# Mutating a nanobody against a bacterial DUF433 protein

The target was a bacterial DUF433 domain-containing protein.

Target sequence: MNKTMNDFIVSTPKILGGRPRINNTRVSVCSIAGWYRQGYSPEEISEQYEHLTLAQIYSALAYYHANKLEIERDIHREESEYERLLNEHHTLSKCA

Starting nanobody, numbered sequentially rather than by an antibody scheme: EVQLVESGGGLVQAGGSLRLSCVASGIELAGRAVAWYRQPPGNERDWVATIYFTKTHEADSVKGRFTVSRDNAKNTLYLQMNSLEPEDTATYYCWDHLEKIWGQGTLVTVSS

Modelled complex:
């Protein structure tokens, strides 16, 4: 049986807050897109996730490009929370 | 469903080393902001180190001595602690920002 894009990317209430993810994993499209936006190739992304295939990674990237506003909002939310964490502690991490 | 379990704590002499582990279940740590915090006896929880994708940041008090890392294949966050000092005595916790959950902690005691 051939797989379709709907076979790779799913959203489930209460899993990752309902965010789009790779089916049968807890890897969000947002995380895959986050690597991609930093300049990582699909092959380099696969090195971060030993259990994912290139088909799964390309499907997440295809979903990202098809739903860019939704996924980029998720990415910006995560980046903002990370930066807020760093700003709360930035003076403690300053170089000597 | 989502759990973080710290391990690797124990008693160590000043100048010694330990490696803490935080094993995640129910989430994939790769591409997430995850952090180490510590709570010295009788004090508030203090930030120690954070990893986000491949970027790492450590608190000034531990910079050069502690290194945060992540093994995505094992879904495990690490804290390598070198040149330990008695002031590093604390319960160490891992924290996942997205799920907003703490692990149960692992105690590190550094004797003089």
């Amino acid at each position: 049986m051939n797989k379709t894009m709907n076979d790779f990317i799913v959203s489930t209430p209460k899993i990752l807050g309902g965010r789009p993810r790779i089916n049968n994993t807890r890897v969000s499209v947002c995380s895959i897109a986050g690597w991609y936006r930093q300049g990582y190739s699909p092959e380099e992304i696969s090195e971060q996730y030993e259990h994912l295939t290139l088909a799964q990674i390309y499907s997440a990237l295809a979903y990202y490009h098809a739903n860019k506003l939704e996924i980029e909002r998720d990415i910006h939310r995560e980046e903002s929370e990370y930066e807020r964490l760093l700003n709360e502690h930035h003076t403690l991490s300053k170089c000597a | 469903e989502v759990q973080l379990v710290e391990s690797g704590g124990g008693l160590v002499q000043a100048g010694g080393s330990l490696r803490l582990s935080c094993v995640a279940s129910g989430i994939e740590l790769a591409g997430r902001a995850v952090a180490w915090y510590r709570q010295p006896p009788g004090n508030e929880r203090d930030w120690v180190a954070t990893i986000y994708f491949t970027k790492t940041h450590e608190a000034d008090s531990v910079k050069g001595r502690f290194t945060v890392s992540r093994d995505n294949a094992k879904n495990t966050l690490y804290l390598q602690m070198n040149s330990l000092e008695p002031e590093d005595t604390a319960t160490y916790y891992c924290w996942d920002h997205l799920e907003k959950i703490w692990g149960q902690g692992t105690l590190v005691t550094v004797s003089s």

All structures and binding outcomes here were computational predictions, and none was measured.

## Candidate 1: A30G

The binder's A30, in CDR1, rested against target Y49 and formed a backbone hydrogen bond with it. Removing its methyl group was computed to be neutral, so the starting design remained the baseline. Glycine only grazed target S31, W35 and Y49, suggesting that alanine's contacts contributed little.

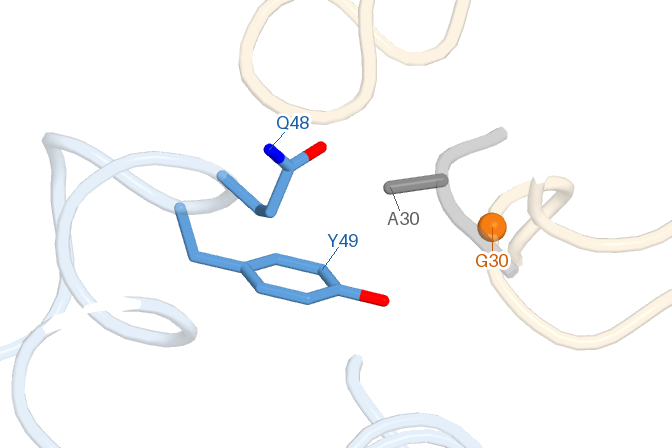
A30G beside target Q48 and Y49, with the old side chain gray, the new one orange and target residues blue. Each close-up shows one of several predicted models, with close polar atoms joined by dashes; only those that persist from model to model count as bonds in the text.

## Candidate 2: A30M+Y52I+F53E

Alongside A30, two CDR2 aromatics changed: Y52, which touched target E79 and Y82, and F53, which lay against target G34, W35 and Q38. The calculation strongly disfavored the combination. No reliable binding arrangement emerged, so contacts could not explain it, although losing two rings was a plausible cost.

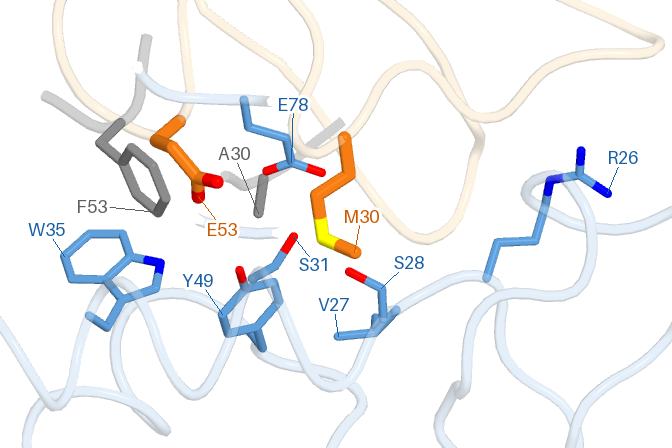
F53E and A30M, with target residues including S31, W35 and Y49.

## Candidate 3: E28S+A30M+A59Y

In CDR1, E28 contacted target R26 and V27, and A30 met target Y49; A59 in CDR2 had no consistent partner. This set was computed to be unfavorable, and the binder could not be placed with confidence. A30M was shared with candidate 2 but never tested alone, leaving its role uncertain.

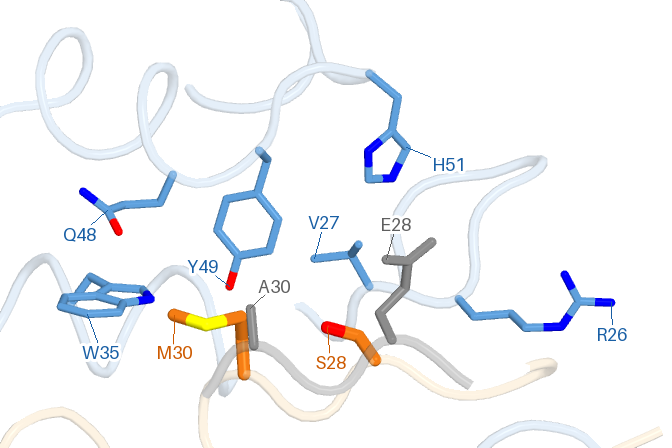
E28S and A30M near target R26, V27 and Y49.

## Candidate 4: T50N+Y52W+H57Y

All three original CDR2 residues touched target Y82, with H57 hydrogen-bonding to it. Y52 also met target E79, and H57 target L86. The calculation registered little change, and the baseline stood. N50 kept target Y82, W52 added target E78, and Y57 retained only target L86, so gains and losses may have cancelled.

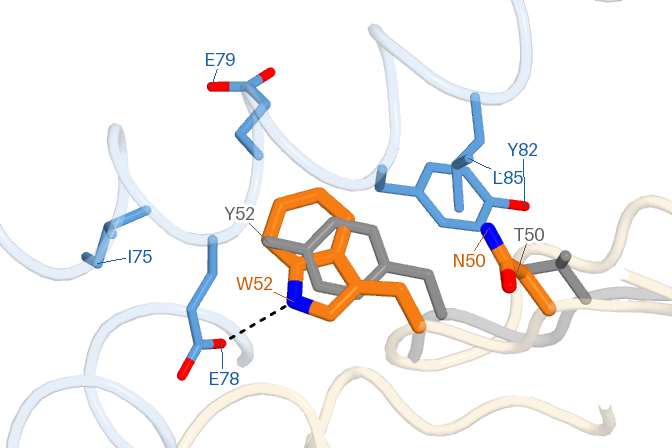
Y52W and T50N near target E78, E79 and Y82.

## Candidate 5: A33Y

The small A33 in CDR1 reached only target Y82. Tyrosine was favored by the calculation and entered the baseline. Its ring spanned target E81, Y82 and L85, probably filling space along that helix. The binder also shifted, bringing its framework W47 against target L85 and L86 and letting its Y52 hydrogen-bond to target E78, so some benefit may have been indirect.

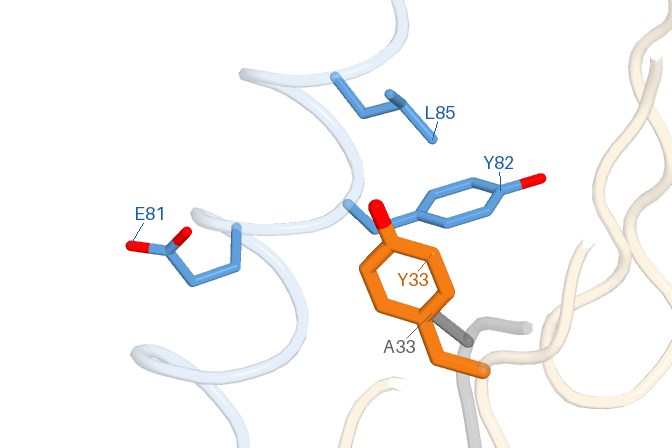
A33Y beside target E81, Y82 and L85.

## Candidate 6: V34T

V34 in CDR1 made no lasting target contact. The similarly shaped threonine was computed to be neutral and was not kept. It also stayed off the target, while binder Y33 lost target E81, and binder W47 and T50 lost target L85. Those contacts appeared dispensable.

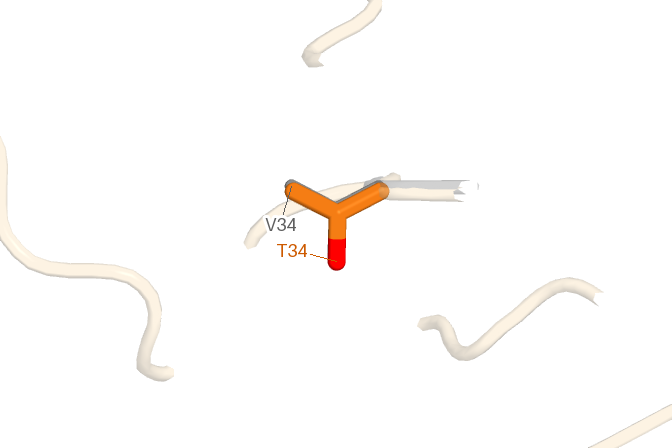
V34T, with no target residue close enough to draw.

## Candidate 7: Y33F+T50S+F53L

Binder Y33 covered target E81, Y82 and L85; T50 touched the latter two; and F53 met target S31, G34, W35 and Q38. The computed outcome was about even, leaving the baseline unchanged. F33 and L53 preserved most of the packing, suggesting that hydrophobic bulk mattered at both sites. Binder S50 and T54 gained hydrogen bonds to target Y82 and Q38, respectively, perhaps offsetting the one Y52 lost to target E78.

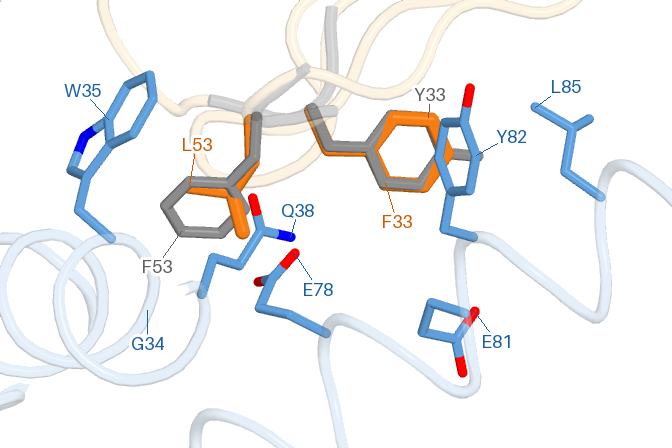
F53L and Y33F near target W35, Q38, Y82 and L85.

## Candidate 8: E28K

The binder's E28 now lay against target V27 and Y49. Reversing its charge was disfavored by the calculation. Lysine kept Y49 but traded V27 for target H51, and its positive charge may have been unwelcome near target R26. Elsewhere, binder D60 gained a hydrogen bond to target S93, while T50 lost target L85.

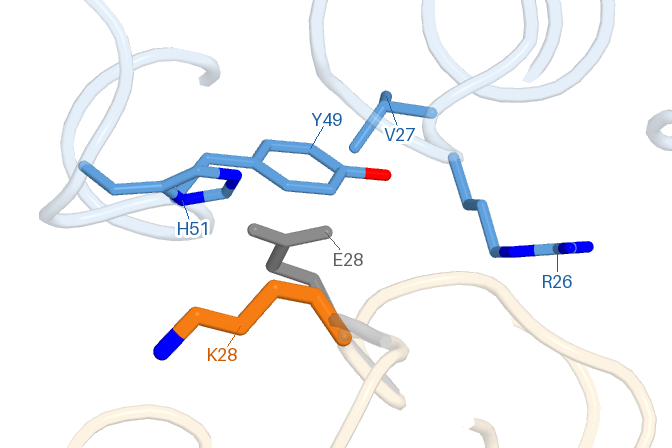
E28K with target R26, V27, Y49 and H51.

## Candidate 9: F53P

The binder's F53 ring covered a helical patch formed by target S31, G34, W35 and Q38. Proline was computed to be highly unfavorable. No dependable model of the complex resulted, but proline both removes the aromatic surface and constrains the backbone, and either could have hurt.

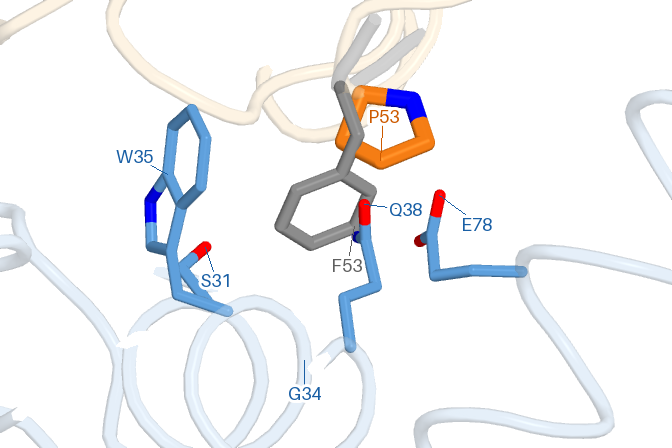
F53P near target S31, G34, W35 and Q38.

## Candidate 10: L98T

L98 in CDR3 leaned on target L16 and R19. The calculation favored threonine, which joined A33Y in the baseline. T98 merely brushed L16, and the contacts that vanished in candidate 6 disappeared here too. These losses did not explain the improvement.

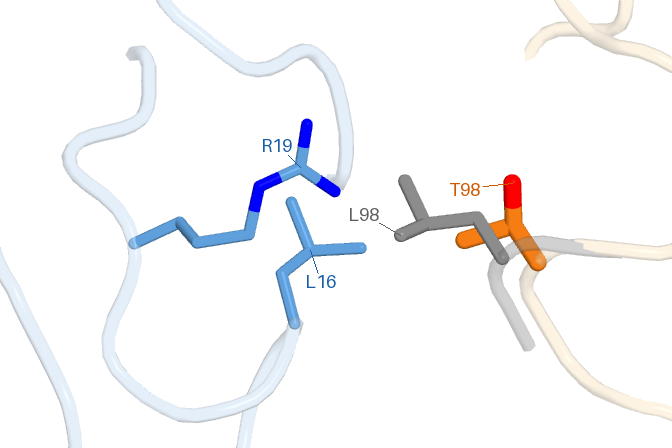
L98T beside target L16 and R19.

## Candidate 11: Y33A

In this baseline, binder Y33 packed against target Y82 and L85 and hydrogen-bonded to target H89. Reverting to alanine was strongly disfavored by the calculation. A33 reached only Y82, and a new hydrogen bond from binder Y37 to H89 did not compensate. As in candidate 5, a large side chain seemed necessary to span the helix face.

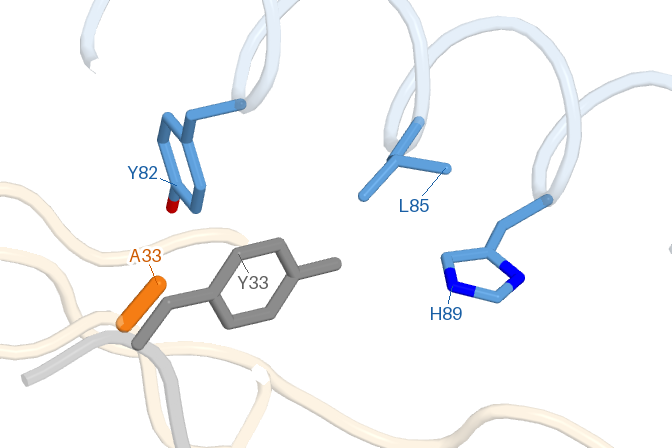
Y33A with target Y82, L85 and H89.

## Candidate 12: F53S

Binder F53 still sat over target S31, G34, W35 and Q38. A serine there was computed to be very unfavorable. It hydrogen-bonded to Q38 but gave up the packing, apparently a poor exchange on a patch where glycine leaves room and tryptophan offers nonpolar surface.

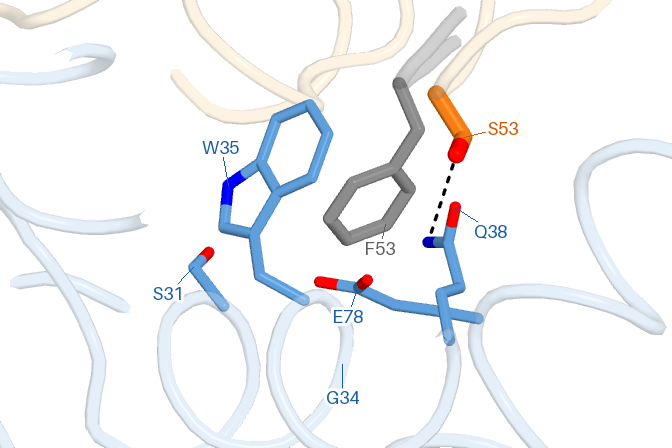
F53S near target S31, G34, W35 and Q38.

## Candidate 13: F53N

Asparagine, polar but larger than serine, next replaced the same ring on the target's W35 patch. The calculation heavily disfavored it. N53 scarcely reached target W35 and Q38, strengthening the inference that this position needed hydrophobic bulk.

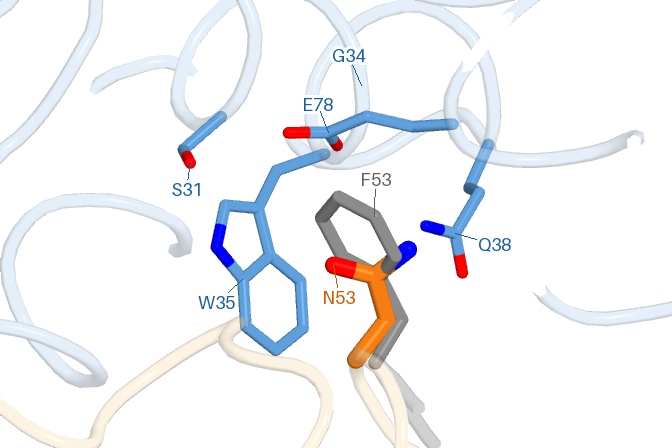
F53N near target S31, G34, W35 and Q38.

## Candidate 14: Y52V+H57V+T98W

Binder Y52 and H57 hydrogen-bonded to target E78 and Y82, respectively, and together covered target E79, Y82 and L86. T98 skimmed target L16. These mutations were computed to be strongly unfavorable and gave no trustworthy binding geometry. The valines may have been too short to reach the helix, but the tryptophan's effect could not be separated.

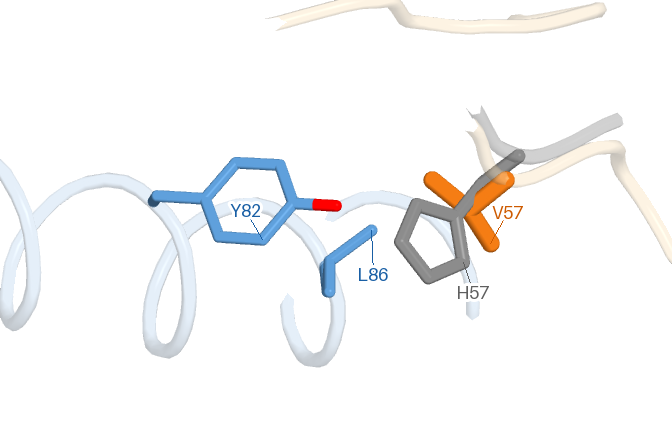
H57V beside target Y82 and L86.

## Candidate 15: T54P

T54 in CDR2 rested on target W35. By a wide margin, the calculation disfavored proline. It made only glancing contact with target W35, Q38 and Y40, and its restricted backbone may have distorted the loop carrying F53.

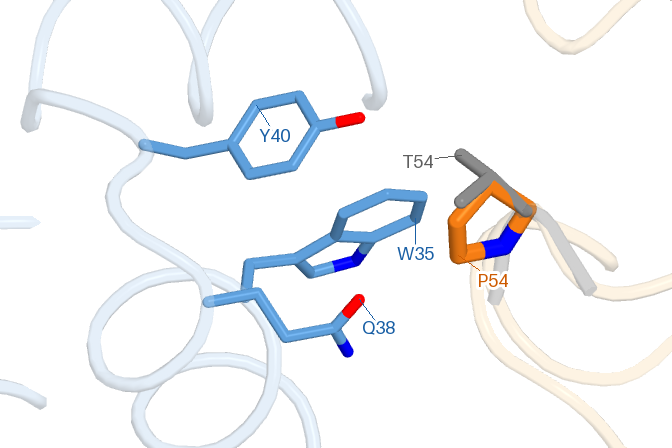
T54P with target W35, Q38 and Y40.

## Candidate 16: I27F+E28Y+H57Y

In CDR1, I27 touched target R26, and E28 target V27 and Y49. Binder H57 contacted target Y82 and L86, hydrogen-bonding to the former. The trio was computed to be favorable and became the baseline.

F27 stayed against R26, and Y57 kept histidine's packing without its hydrogen bond. Y28 extended to target E50 and L52 and hydrogen-bonded to the E50 backbone. Wider coverage of that loop was a plausible source of the gain, although none of these mutations was tested alone.

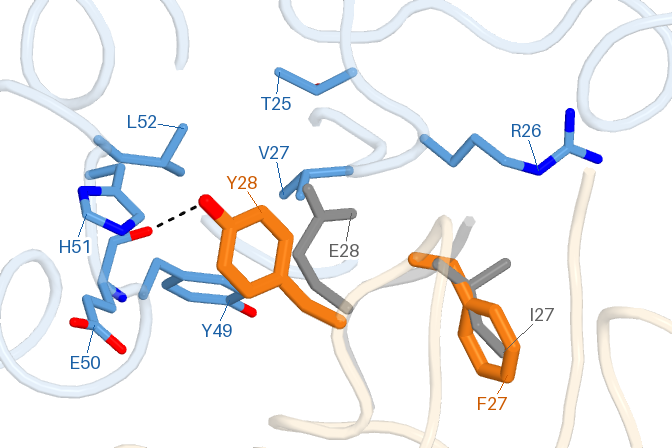
E28Y and I27F near target R26, V27, Y49, E50 and L52.

## Candidate 17: F53Y

Binder F53 now contacted target G34, W35 and Q38. Adding a hydroxyl was neutral in the calculation, so phenylalanine stayed. Tyrosine preserved that packing and added a hydrogen bond to the target's S31 backbone, suggesting that the ring already supplied what mattered.

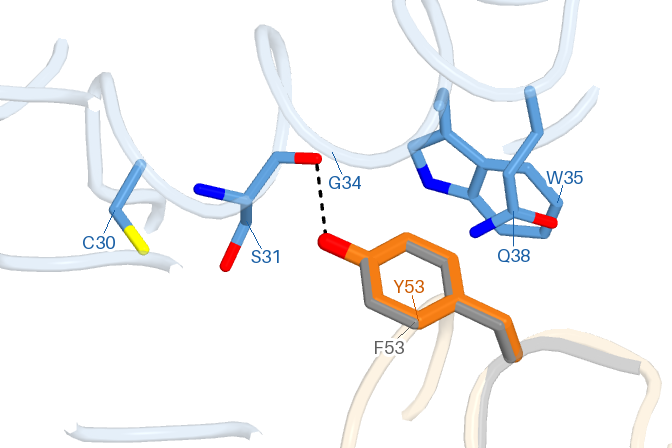
F53Y near target S31, G34, W35 and Q38.

## Candidate 18: R32E+Y52M+Y57F

R32 in CDR1 hydrogen-bonded to the backbone of target R26, despite their like charges. Binder Y52 hydrogen-bonded to target E78 and touched E79 and Y82, while Y57 met target Y82 and L86. The calculation sharply disfavored this candidate.

E32 only grazed target S31, M52 kept just Y82, and F57 had no steady partner. Binder Y28 and Y33 also rearranged their contacts. Lost hydrogen bonds and packing probably outweighed any relief of charge repulsion.

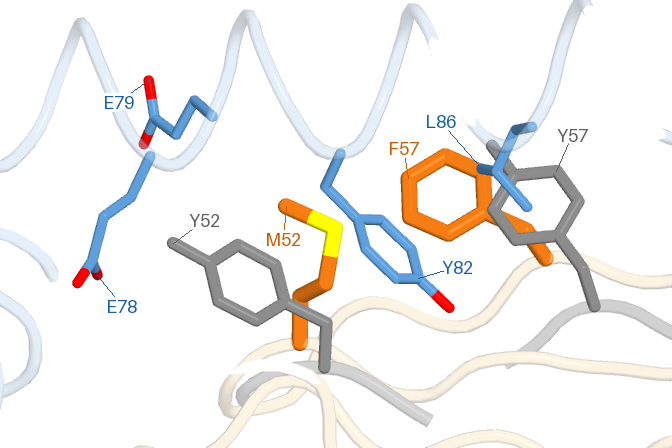
Y52M and Y57F with target E78, E79, Y82 and L86.

## Candidate 19: Y28F

Binder Y28 lay against target V27, Y49, E50 and L52 and hydrogen-bonded to the E50 backbone. Removing its hydroxyl made little computed difference, and the baseline was retained. Phenylalanine kept the same packing partners, implying that the ring mattered more than the hydrogen bond.

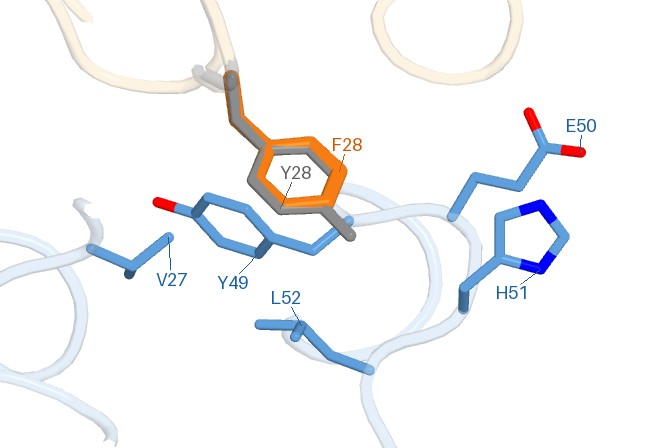
Y28F near target V27, Y49, E50 and L52.

## The final design

The best design carried I27F+E28Y+A33Y+H57Y+L98T. The calculation strongly favored it over the starting nanobody, and its interface was predicted with confidence.

Final sequence: EVQLVESGGGLVQAGGSLRLSCVASGFYLAGRYVAWYRQPPGNERDWVATIYFTKTYEADSVKGRFTVSRDNAKNTLYLQMNSLEPEDTATYYCWDHTEKIWGQGTLVTVSS

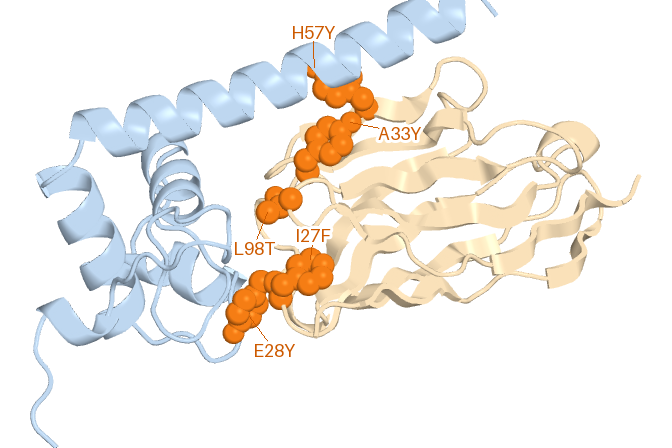
The final complex, with the target pale blue, the binder pale orange and the mutated side chains as orange spheres.

## What this target wanted from a binder

The predictions favored broad, mostly aromatic side chains on three target surfaces. Along the helix from E78 to H89, they favored a ring at binder position 33, supported by tyrosines at 52 and 57. On the target's G34, W35 and Q38 patch, they favored hydrophobic bulk at binder position 53: phenylalanine, tyrosine or, within one combination, leucine. Against the target loops bearing R26 and Y49, they favored rings at binder positions 27 and 28, introduced together with Y57. Threonine was also preferred to leucine at binder position 98, for unclear reasons.

The predictions disfavored alanine at binder position 33, small polar residues at 53, proline at 53 or 54, and lysine at 28, as well as every combination that removed the ring at 52. At positions 28 and 53, predicted binding seemed to depend more on covering the target's surface than on adding a hydrogen bond.